# Fitting a nanobody to mouse acyl-coenzyme A thioesterase 13

The target, mouse acyl-coenzyme A thioesterase 13: MSSMTQNLREVMKVMFKVPGFDRVLEKVTLVSAAPEKLICEMKVEEQHTNKLGTLHGGLTATLVDSISTMALMCTERGAPGVSVDMNITYMSPAKIGEEIVITAHILKQGKTLAFASVDLTNKTTGKLIAQGRHTKHLGN

The starting nanobody: QLQLVESGGGLVQAGGSMRLSCAASGSLSIIAVGWHRQAPGKQRELVAAIVNGRIYYDDSVKGRFTISRDNTKNTVYLQMNSLKVEDTAVYYCARYQLGRDAQVYWGQGTQVTVSS

Predicted structure:
């Protein structure tokens, strides 16, 4: 495991353990970090599900938002930005007990806007659960 | 380069109090600060952290330890009250930075020994 991956794993533990909305992501673990790419995983547990026992669509959106933002913060510029647009296509459910893989890419980082993609896949089957696009304004 | 200097450790009787300090000798954009500890034969564990004013405490220290920060002195504190023998460990301060290379800056460690 690279030092970047080890260090970012420590940062994520702290960021997701403090009280606040992001604590919903406390069970997310970092698999690998590379320039403009993060791979995380999470086991779907009861607190992550809707009334039907499948991954809550709002939590999918939170994963798209937060993991892509983390990927952006790990670029040379390192700014979190603010969300301008987020598009999510939900394709299949994830049930309690299943593990999901969250793969975030920074597709482009211009002067004012950054563009990211996030794929959620089933770890065992590779089946696509959801795909997100996230556009952020870099501010200042 | 950011350097962290811990102070305040030492020997204390059970039930006593101790305050650890961690001063930084540089200024960086830091997203979080925290304290870790490592008891003999155990893994290093997060004890307390501050992220944008929100505070985390491990269950084993809640109500007894208080983390605080003085931005004017660039210093982070850990006030430890009602100390137990189980709190004996080397305590490390940490500062967390994101960017192209995520970094965790560690102090050298300060020994805290709680005697019965």
């Amino acid at each position: 495991m690279s030092s970047m991956t080890q260090n970012l794993r420590e940062v994520m533990k702290v960021m997701f353990k403090v009280p606040g909305f992001d604590r919903v992501l406390e069970k997310v673990t970092l698999v690998s970090a590379a320039p403009e790419k993060l791979i995380c995983e999470m086991k779907v547990e009861e607190q992550h599900t809707n009334k039907l026992g499948t991954l809550h669509g709002g939590l999918t959106a939170t994963l798209v938002d937060s993991i892509s933002t983390m990927a952006l913060m790990c670029t040379e510029r390192g700014a979190p930005g603010v969300s301008v647009d987020m598009n999510i296509t939900y394709m299949s459910p994830a049930k309690i007990g299943e593990e999901i893989v969250i793969t975030a890419h920074i597709l482009k980082q211009g002067k004012t806007l950054a563009f990211a993609s996030v794929d959620l896949t089933n770890k065992t089957t590779g089946k696509l659960i959801a795909q997100g696009r996230h556009t952020k304004h870099l501010g200042n | 380069q950011l350097q962290l200097v811990e102070s305040g450790g030492g020997l204390v009787q059970a039930g006593g109090s101790m305050r650890l300090s961690c001063a930084a000798s540089g200024s960086l954009s830091i997203i979080a600060v925290g304290w870790h500890r490592q008891a003999p034969g155990k893994q290093r564990e997060l004890v307390a952290a501050i992220v944008n004013g929100r505070i985390y405490y491990d269950d084993s220290v809640k109500g007894r330890f208080t983390i605080s920060r003085d931005n004017t002195k660039n210093t982070v504190y850990l006030q430890m009250n009602s100390l137990k023998v189980e709190d004996t460990a080397v305590y490390y301060c940490a500062r967390y930075q994101l960017g192209r290379d995520a970094q965790v800056y560690w102090g050298q460690g300060t020994q805290v020994t709680v005697s019965s």

The site includes a target helix carrying Asn7, Glu10, Val11 and Val14, the following loop at Val18 and Pro19, and a second helix-to-loop stretch around Met73 and Glu76. The binder's CDR2 loop covers the Val18 end, while CDR3 bridges the two helices. Numbering is sequential along each chain. Every structure and binding outcome here comes from computation rather than experiment.

## CDR3 between the helices

Does putting leucine in place of Asp101, proline in place of Ala102 and lysine in place of Gln103 improve binding?

Yes, predicted binding improves, and this candidate becomes the parent, the design that further substitutions build on. Pro102 keeps alanine's backbone hydrogen bond to target Asn7 and its contact with Leu8, and adds Met4. Leu101 and Lys103 hardly engage, and Arg100 loses its salt bridge to target Glu76. Proline may stiffen the loop usefully, but its effect is not isolated.

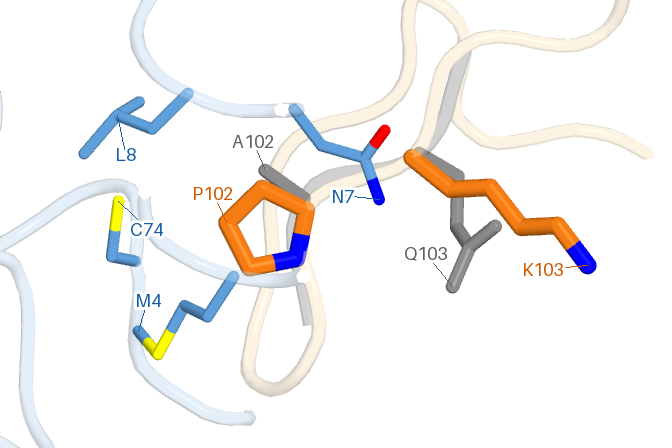
Proline in place of Ala102 and lysine in place of Gln103 (old side chains gray, new orange), near target Met4, Asn7 and Leu8 (blue). Dashes in these pictures mark polar contacts in a single prediction; the text follows the consensus of the predictions, so the two can differ.

Do alanine in place of Ile55, proline in place of Leu98 and alanine in place of Gly99 raise, lower or preserve binding?

They raise it in the model and are carried forward. Position 98 trades target Val11, Met70 and Met73 for Met15. Ala99 rests against target Met73, where glycine made a backbone hydrogen bond, and Arg100 gains a backbone bond to target Gly78. Position 55, in CDR2, stays peripheral. A less flexible CDR3 is one plausible explanation.

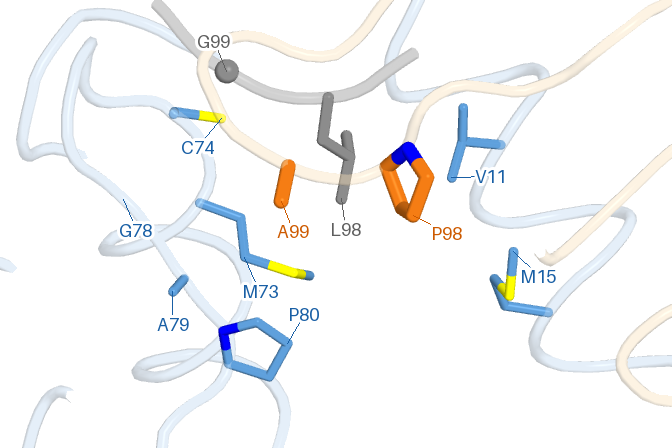
Proline in place of Leu98 and alanine in place of Gly99, near target Met15, Met73 and Gly78.

Do tyrosine in place of Ala99 and leucine in place of Val104 leave the target more firmly bound?

No, less firmly, by prediction. Tyr99 extends beyond target Met73 to Gly78, Ala79 and Pro80, while Leu104 keeps valine's contacts with target Asn7 and Glu10. Arg100 loses its bond to target Gly78, which may outweigh the added packing.

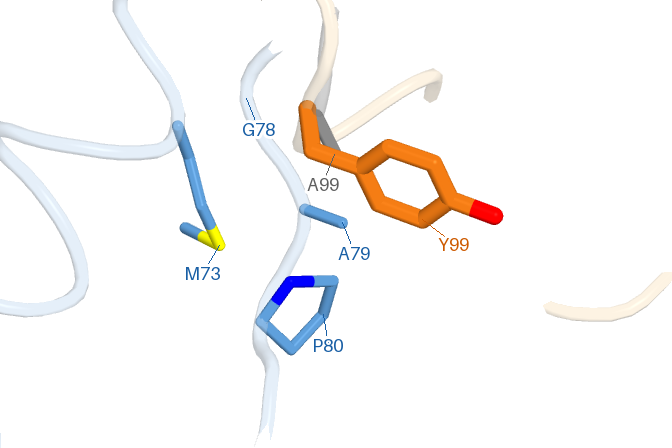
Tyrosine in place of Ala99, with target Met73, Gly78, Ala79 and Pro80.

## CDR2 and the flanks of CDR3

With tryptophan in place of Val51, valine in place of Ala99 and tyrosine in place of Val104, does the binder become less sticky?

Yes, it is predicted to be far less sticky. Trp51 adds target Val11 and Val14, and Val99 adds target Ala79 and Pro80. However, positions 102 and 104 stop packing against target Asn7, and framework Leu46 leaves target Val14. The bulky rings may prevent their neighbours from seating.

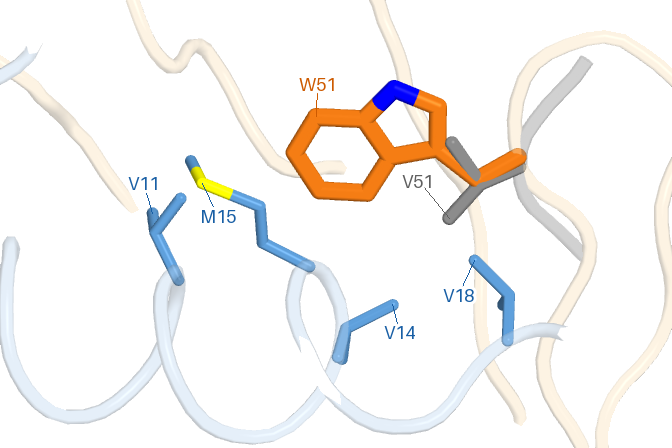
Tryptophan in place of Val51, with target Val11, Val14, Met15 and Val18.

Would you expect leucine in place of Val51 and asparagine in place of Leu101 to destabilise the complex?

No, modelled stability stays about the same, and the parent stands. Leu51 adds target Val14. In this parent, Leu101 lies against target Cys74, Thr75 and Glu76; asparagine gives up that packing but keeps the backbone hydrogen bond to target Met73, which may matter more.

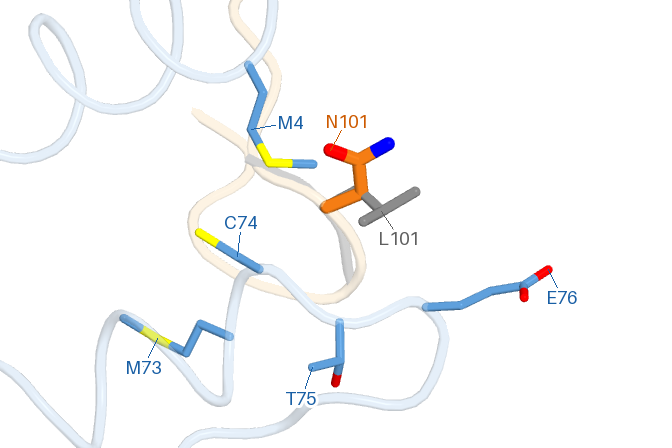
Asparagine in place of Leu101, near target Met73 through Glu76.

With isoleucine in place of Arg54 and leucine in place of Val104, does the candidate retain, exceed or fall short of the parent's binding?

It falls short in the prediction. Ile54 touches target Val18 and Pro19 but cannot supply arginine's hydrogen bond to the Pro19 backbone. Leu104 loses target Asn7. Either loss could contribute.

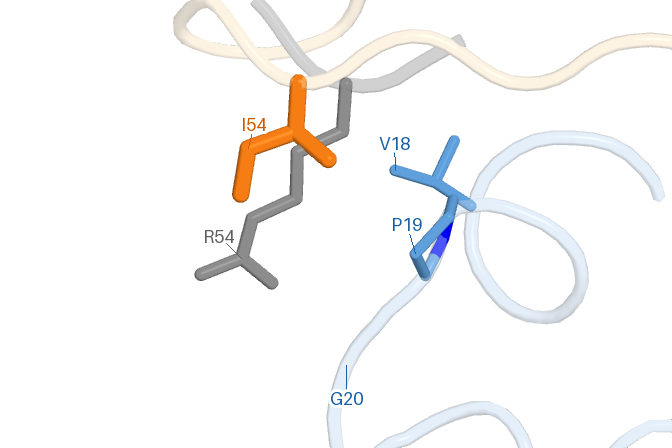
Isoleucine in place of Arg54, with target Val18, Pro19 and Gly20.

## CDR3 and the target loop beyond Met73

Does putting tryptophan in place of Ala99 and histidine in place of both Leu101 and Val104 improve binding?

No, computed binding is far worse, and the pose shifts. Trp99 leaves target Met73 for Gly81, Val82, Leu138 and Gly139. His101 hydrogen-bonds to the target backbone at Met73, Thr75 and Glu76, but His104 has no lasting contact and Arg54 loses its bond to target Pro19. The new contacts seem to come at the expense of the original fit.

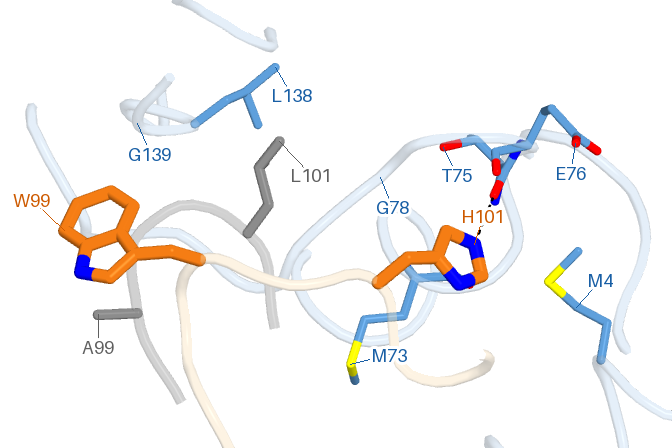
Histidine in place of Leu101 and tryptophan in place of Ala99, near target Met73, Glu76 and Leu138, with the parent laid onto the new pose.

Do leucine in place of Tyr96 and methionine in place of Ala99 raise, lower or preserve binding?

They roughly preserve predicted binding and are not kept. Leu96 holds target Val14 and adds Val11, Met99 reaches target Ala79 and Pro80, and framework His36 gains a hydrogen bond to target Glu10. The extra contacts bring no evident benefit.

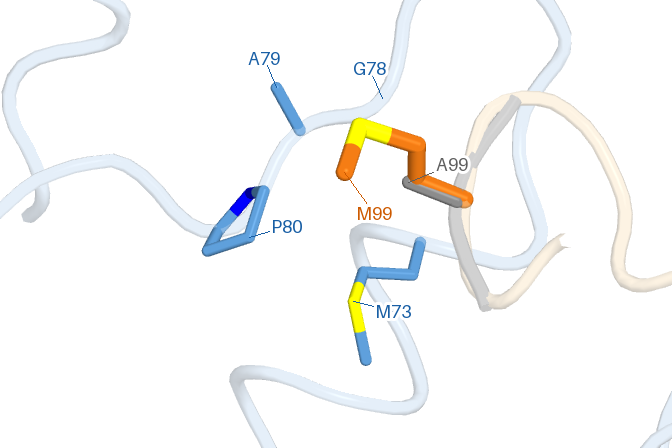
Methionine in place of Ala99, with target Met73, Ala79 and Pro80.

Do arginine in place of Gln97 and proline in place of Arg100 leave the target more firmly bound?

Yes, slightly more firmly in the model, making this the new parent. Position 97 still only grazes target Val11. Pro100 rests on target Gly78, giving up arginine's backbone bonds to Met73 and Gly78, while the backbone bond to target Asn7 passes from binder Pro102 to Val104. The contacts alone do not explain the gain; loop rigidity might.

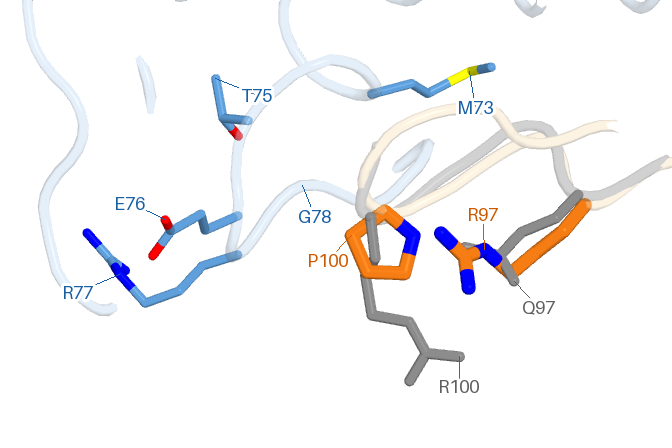
Proline in place of Arg100 and arginine in place of Gln97, with target Met73, Glu76 and Gly78.

With methionine in place of both Pro98 and Pro102, and phenylalanine in place of Ala99, does the binder become less sticky?

No, it is predicted to be about equally sticky, so the parent stays. All three touch more of the target: Met98 reaches its Met15, Phe99 its Ala79 and Pro80, and Met102 its Val11, Met70 and Met73. Added hydrophobic packing may offset the rigidity lost with the prolines.

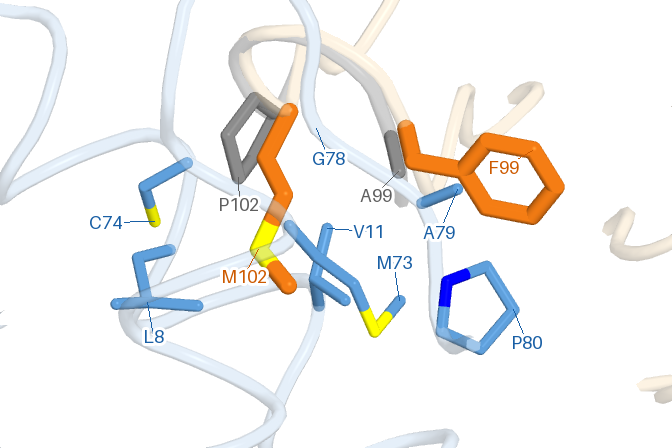
Methionine in place of Pro102 and phenylalanine in place of Ala99, near target Leu8, Val11, Met73 and Pro80.

## CDR1 and the face along the first helix

Would you expect isoleucine in place of both Leu28 and Val51 to destabilise the complex?

No, computed stability is about the same, and neither is kept. Position 28, in CDR1, makes no lasting contact either way, and Ile51 covers target Val14 and Val18 just as the chemically similar valine does.

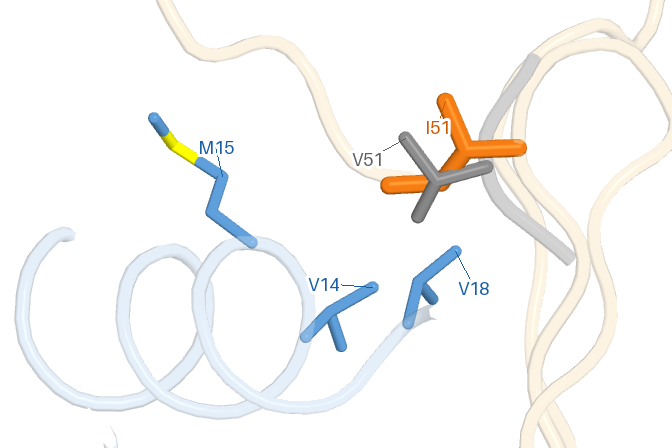
Isoleucine in place of Val51, with target Val14, Met15 and Val18.

With aspartate in place of Tyr56, phenylalanine in place of Pro102 and glutamine in place of Val104, does the candidate retain, exceed or fall short of the parent's binding?

It is predicted to fall far short, with no reliable pose from which to read new contacts. In the parent, Tyr56 covers target Lys17 and Val18, Pro102 meets target Leu8 and Cys74, and Val104 meets target Asn7 and Glu10. Disturbing both ends of the interface together may be too much.

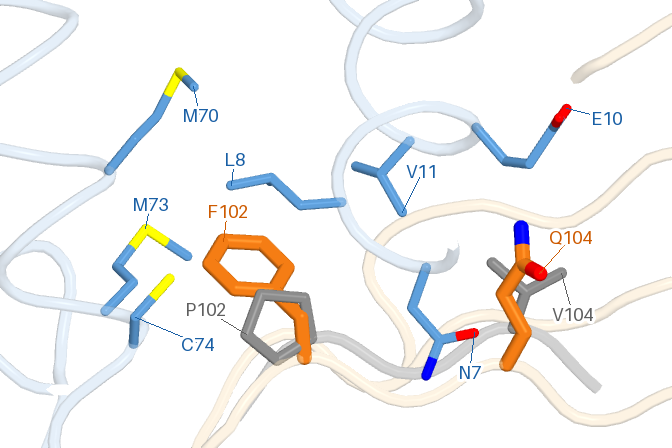
Phenylalanine in place of Pro102 and glutamine in place of Val104, with target Asn7, Leu8, Glu10 and Cys74.

Does putting glycine in place of Ile30 and tyrosine in place of Ile31 improve binding?

Yes, predicted binding improves slightly, and both are carried forward. Neither CDR1 position holds the target in the parent or the candidate. Arg54 gains contact with target Val18, so the effect may be indirect.

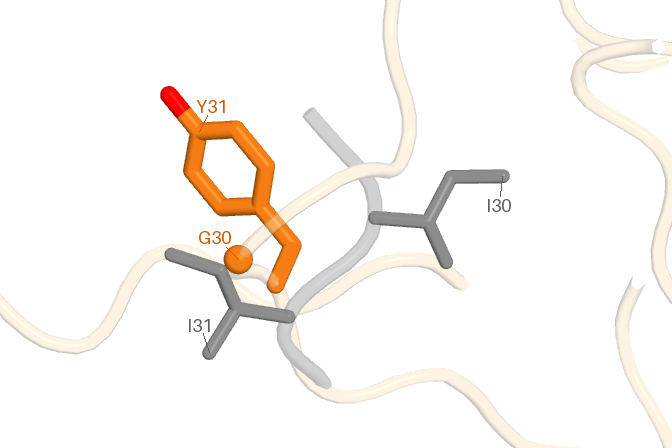
Glycine in place of Ile30 and tyrosine in place of Ile31, with the parent laid onto the new pose and no target residue near enough to draw.

Do tryptophan in place of Tyr56, glutamine in place of Pro100 and lysine in place of Val104 raise, lower or preserve binding?

They lower it sharply in the model, and the binder shifts. Trp56 keeps target Lys17 and Val18, but Gln100 trades target Glu76 and Gly78 for Met73. Lys104 loses target Asn7 and Glu10, despite the latter's opposite charge, and Leu46 and Val51 leave target Val14. A loosened hold on this helix may explain the drop.

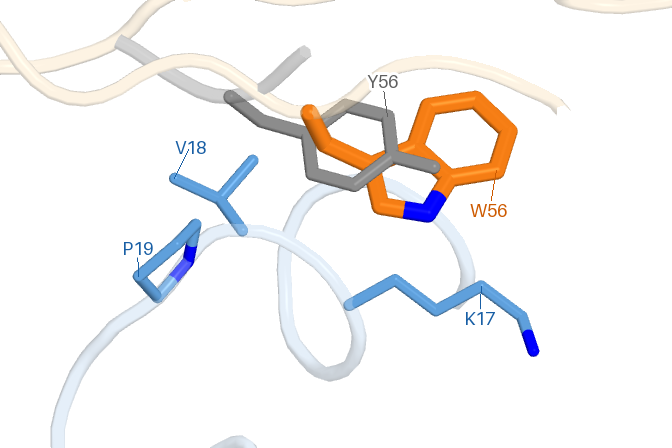
Tryptophan in place of Tyr56, with target Lys17, Val18 and Pro19.

Do aspartate in place of Val51 and leucine in place of Tyr96 leave the target more firmly bound?

No, about as firmly, by prediction, and the parent stays. Asp51 keeps target Val18 but loses Val14, while Leu96 matches tyrosine's contacts. New hydrogen bonds, from His36 to target Glu10 and from the Pro102 backbone to target Asn7, may compensate for placing a charge beside a hydrophobic patch.

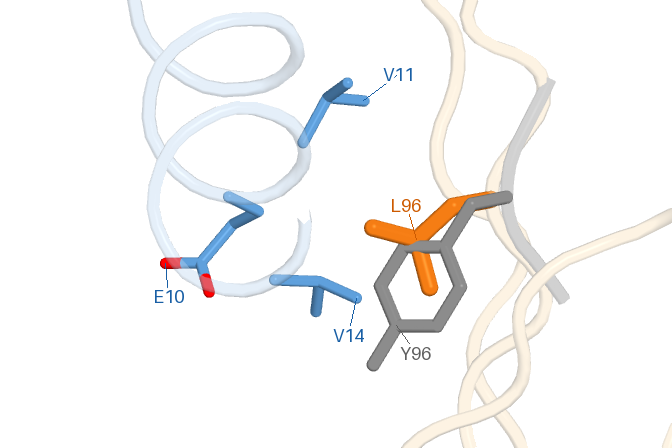
Leucine in place of Tyr96, with target Glu10, Val11 and Val14.

## The whole interface

The best design carries Gly30, Tyr31, Ala55, Arg97, Pro98, Ala99, Pro100, Leu101, Pro102 and Lys103. It has a confidently modelled interface and is predicted to bind far better than the start.

Its sequence: QLQLVESGGGLVQAGGSMRLSCAASGSLSGYAVGWHRQAPGKQRELVAAIVNGRAYYDDSVKGRFTISRDNTKNTVYLQMNSLKVEDTAVYYCARYRPAPLPKVYWGQGTQVTVSS

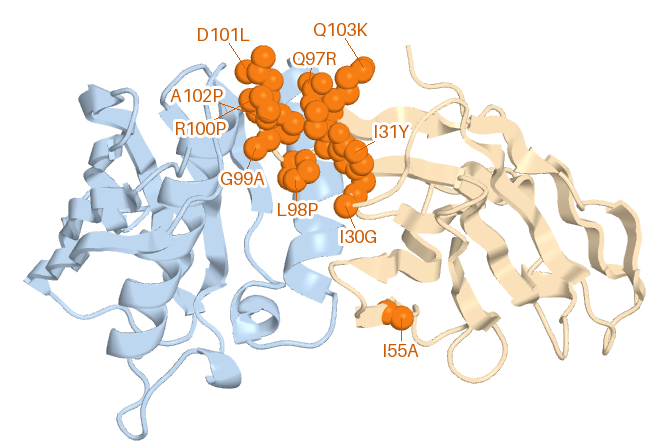
The final complex, with the target pale blue, the binder pale orange and side chains that differ from the start as orange spheres.

The predictions favor a proline-rich CDR3 that follows the target's surface: Pro100 on target Glu76 and Gly78, the Leu101 backbone bonded to target Met73, and Pro102 against target Leu8 and Cys74. Alanine suffices at binder position 99, where no candidate with a larger side chain comes out ahead.

They also favor hydrophobic cover for target Val11, Val14 and Val18, supplied by binder Leu46, Ala49, Val51, Tyr56 and Tyr96, with Arg54 hydrogen-bonding to the target's Pro19 backbone. Positions 51 and 96 allow some variety, although the candidate with tryptophan at 51 fares badly.

Above all, they favor keeping compact Val104 against target Asn7 and Glu10. Every candidate that replaces it is predicted to bind worse, though each carries other substitutions, so its role remains an inference. The changes to avoid are those that add bulk or new contacts while pulling the binder off this helix.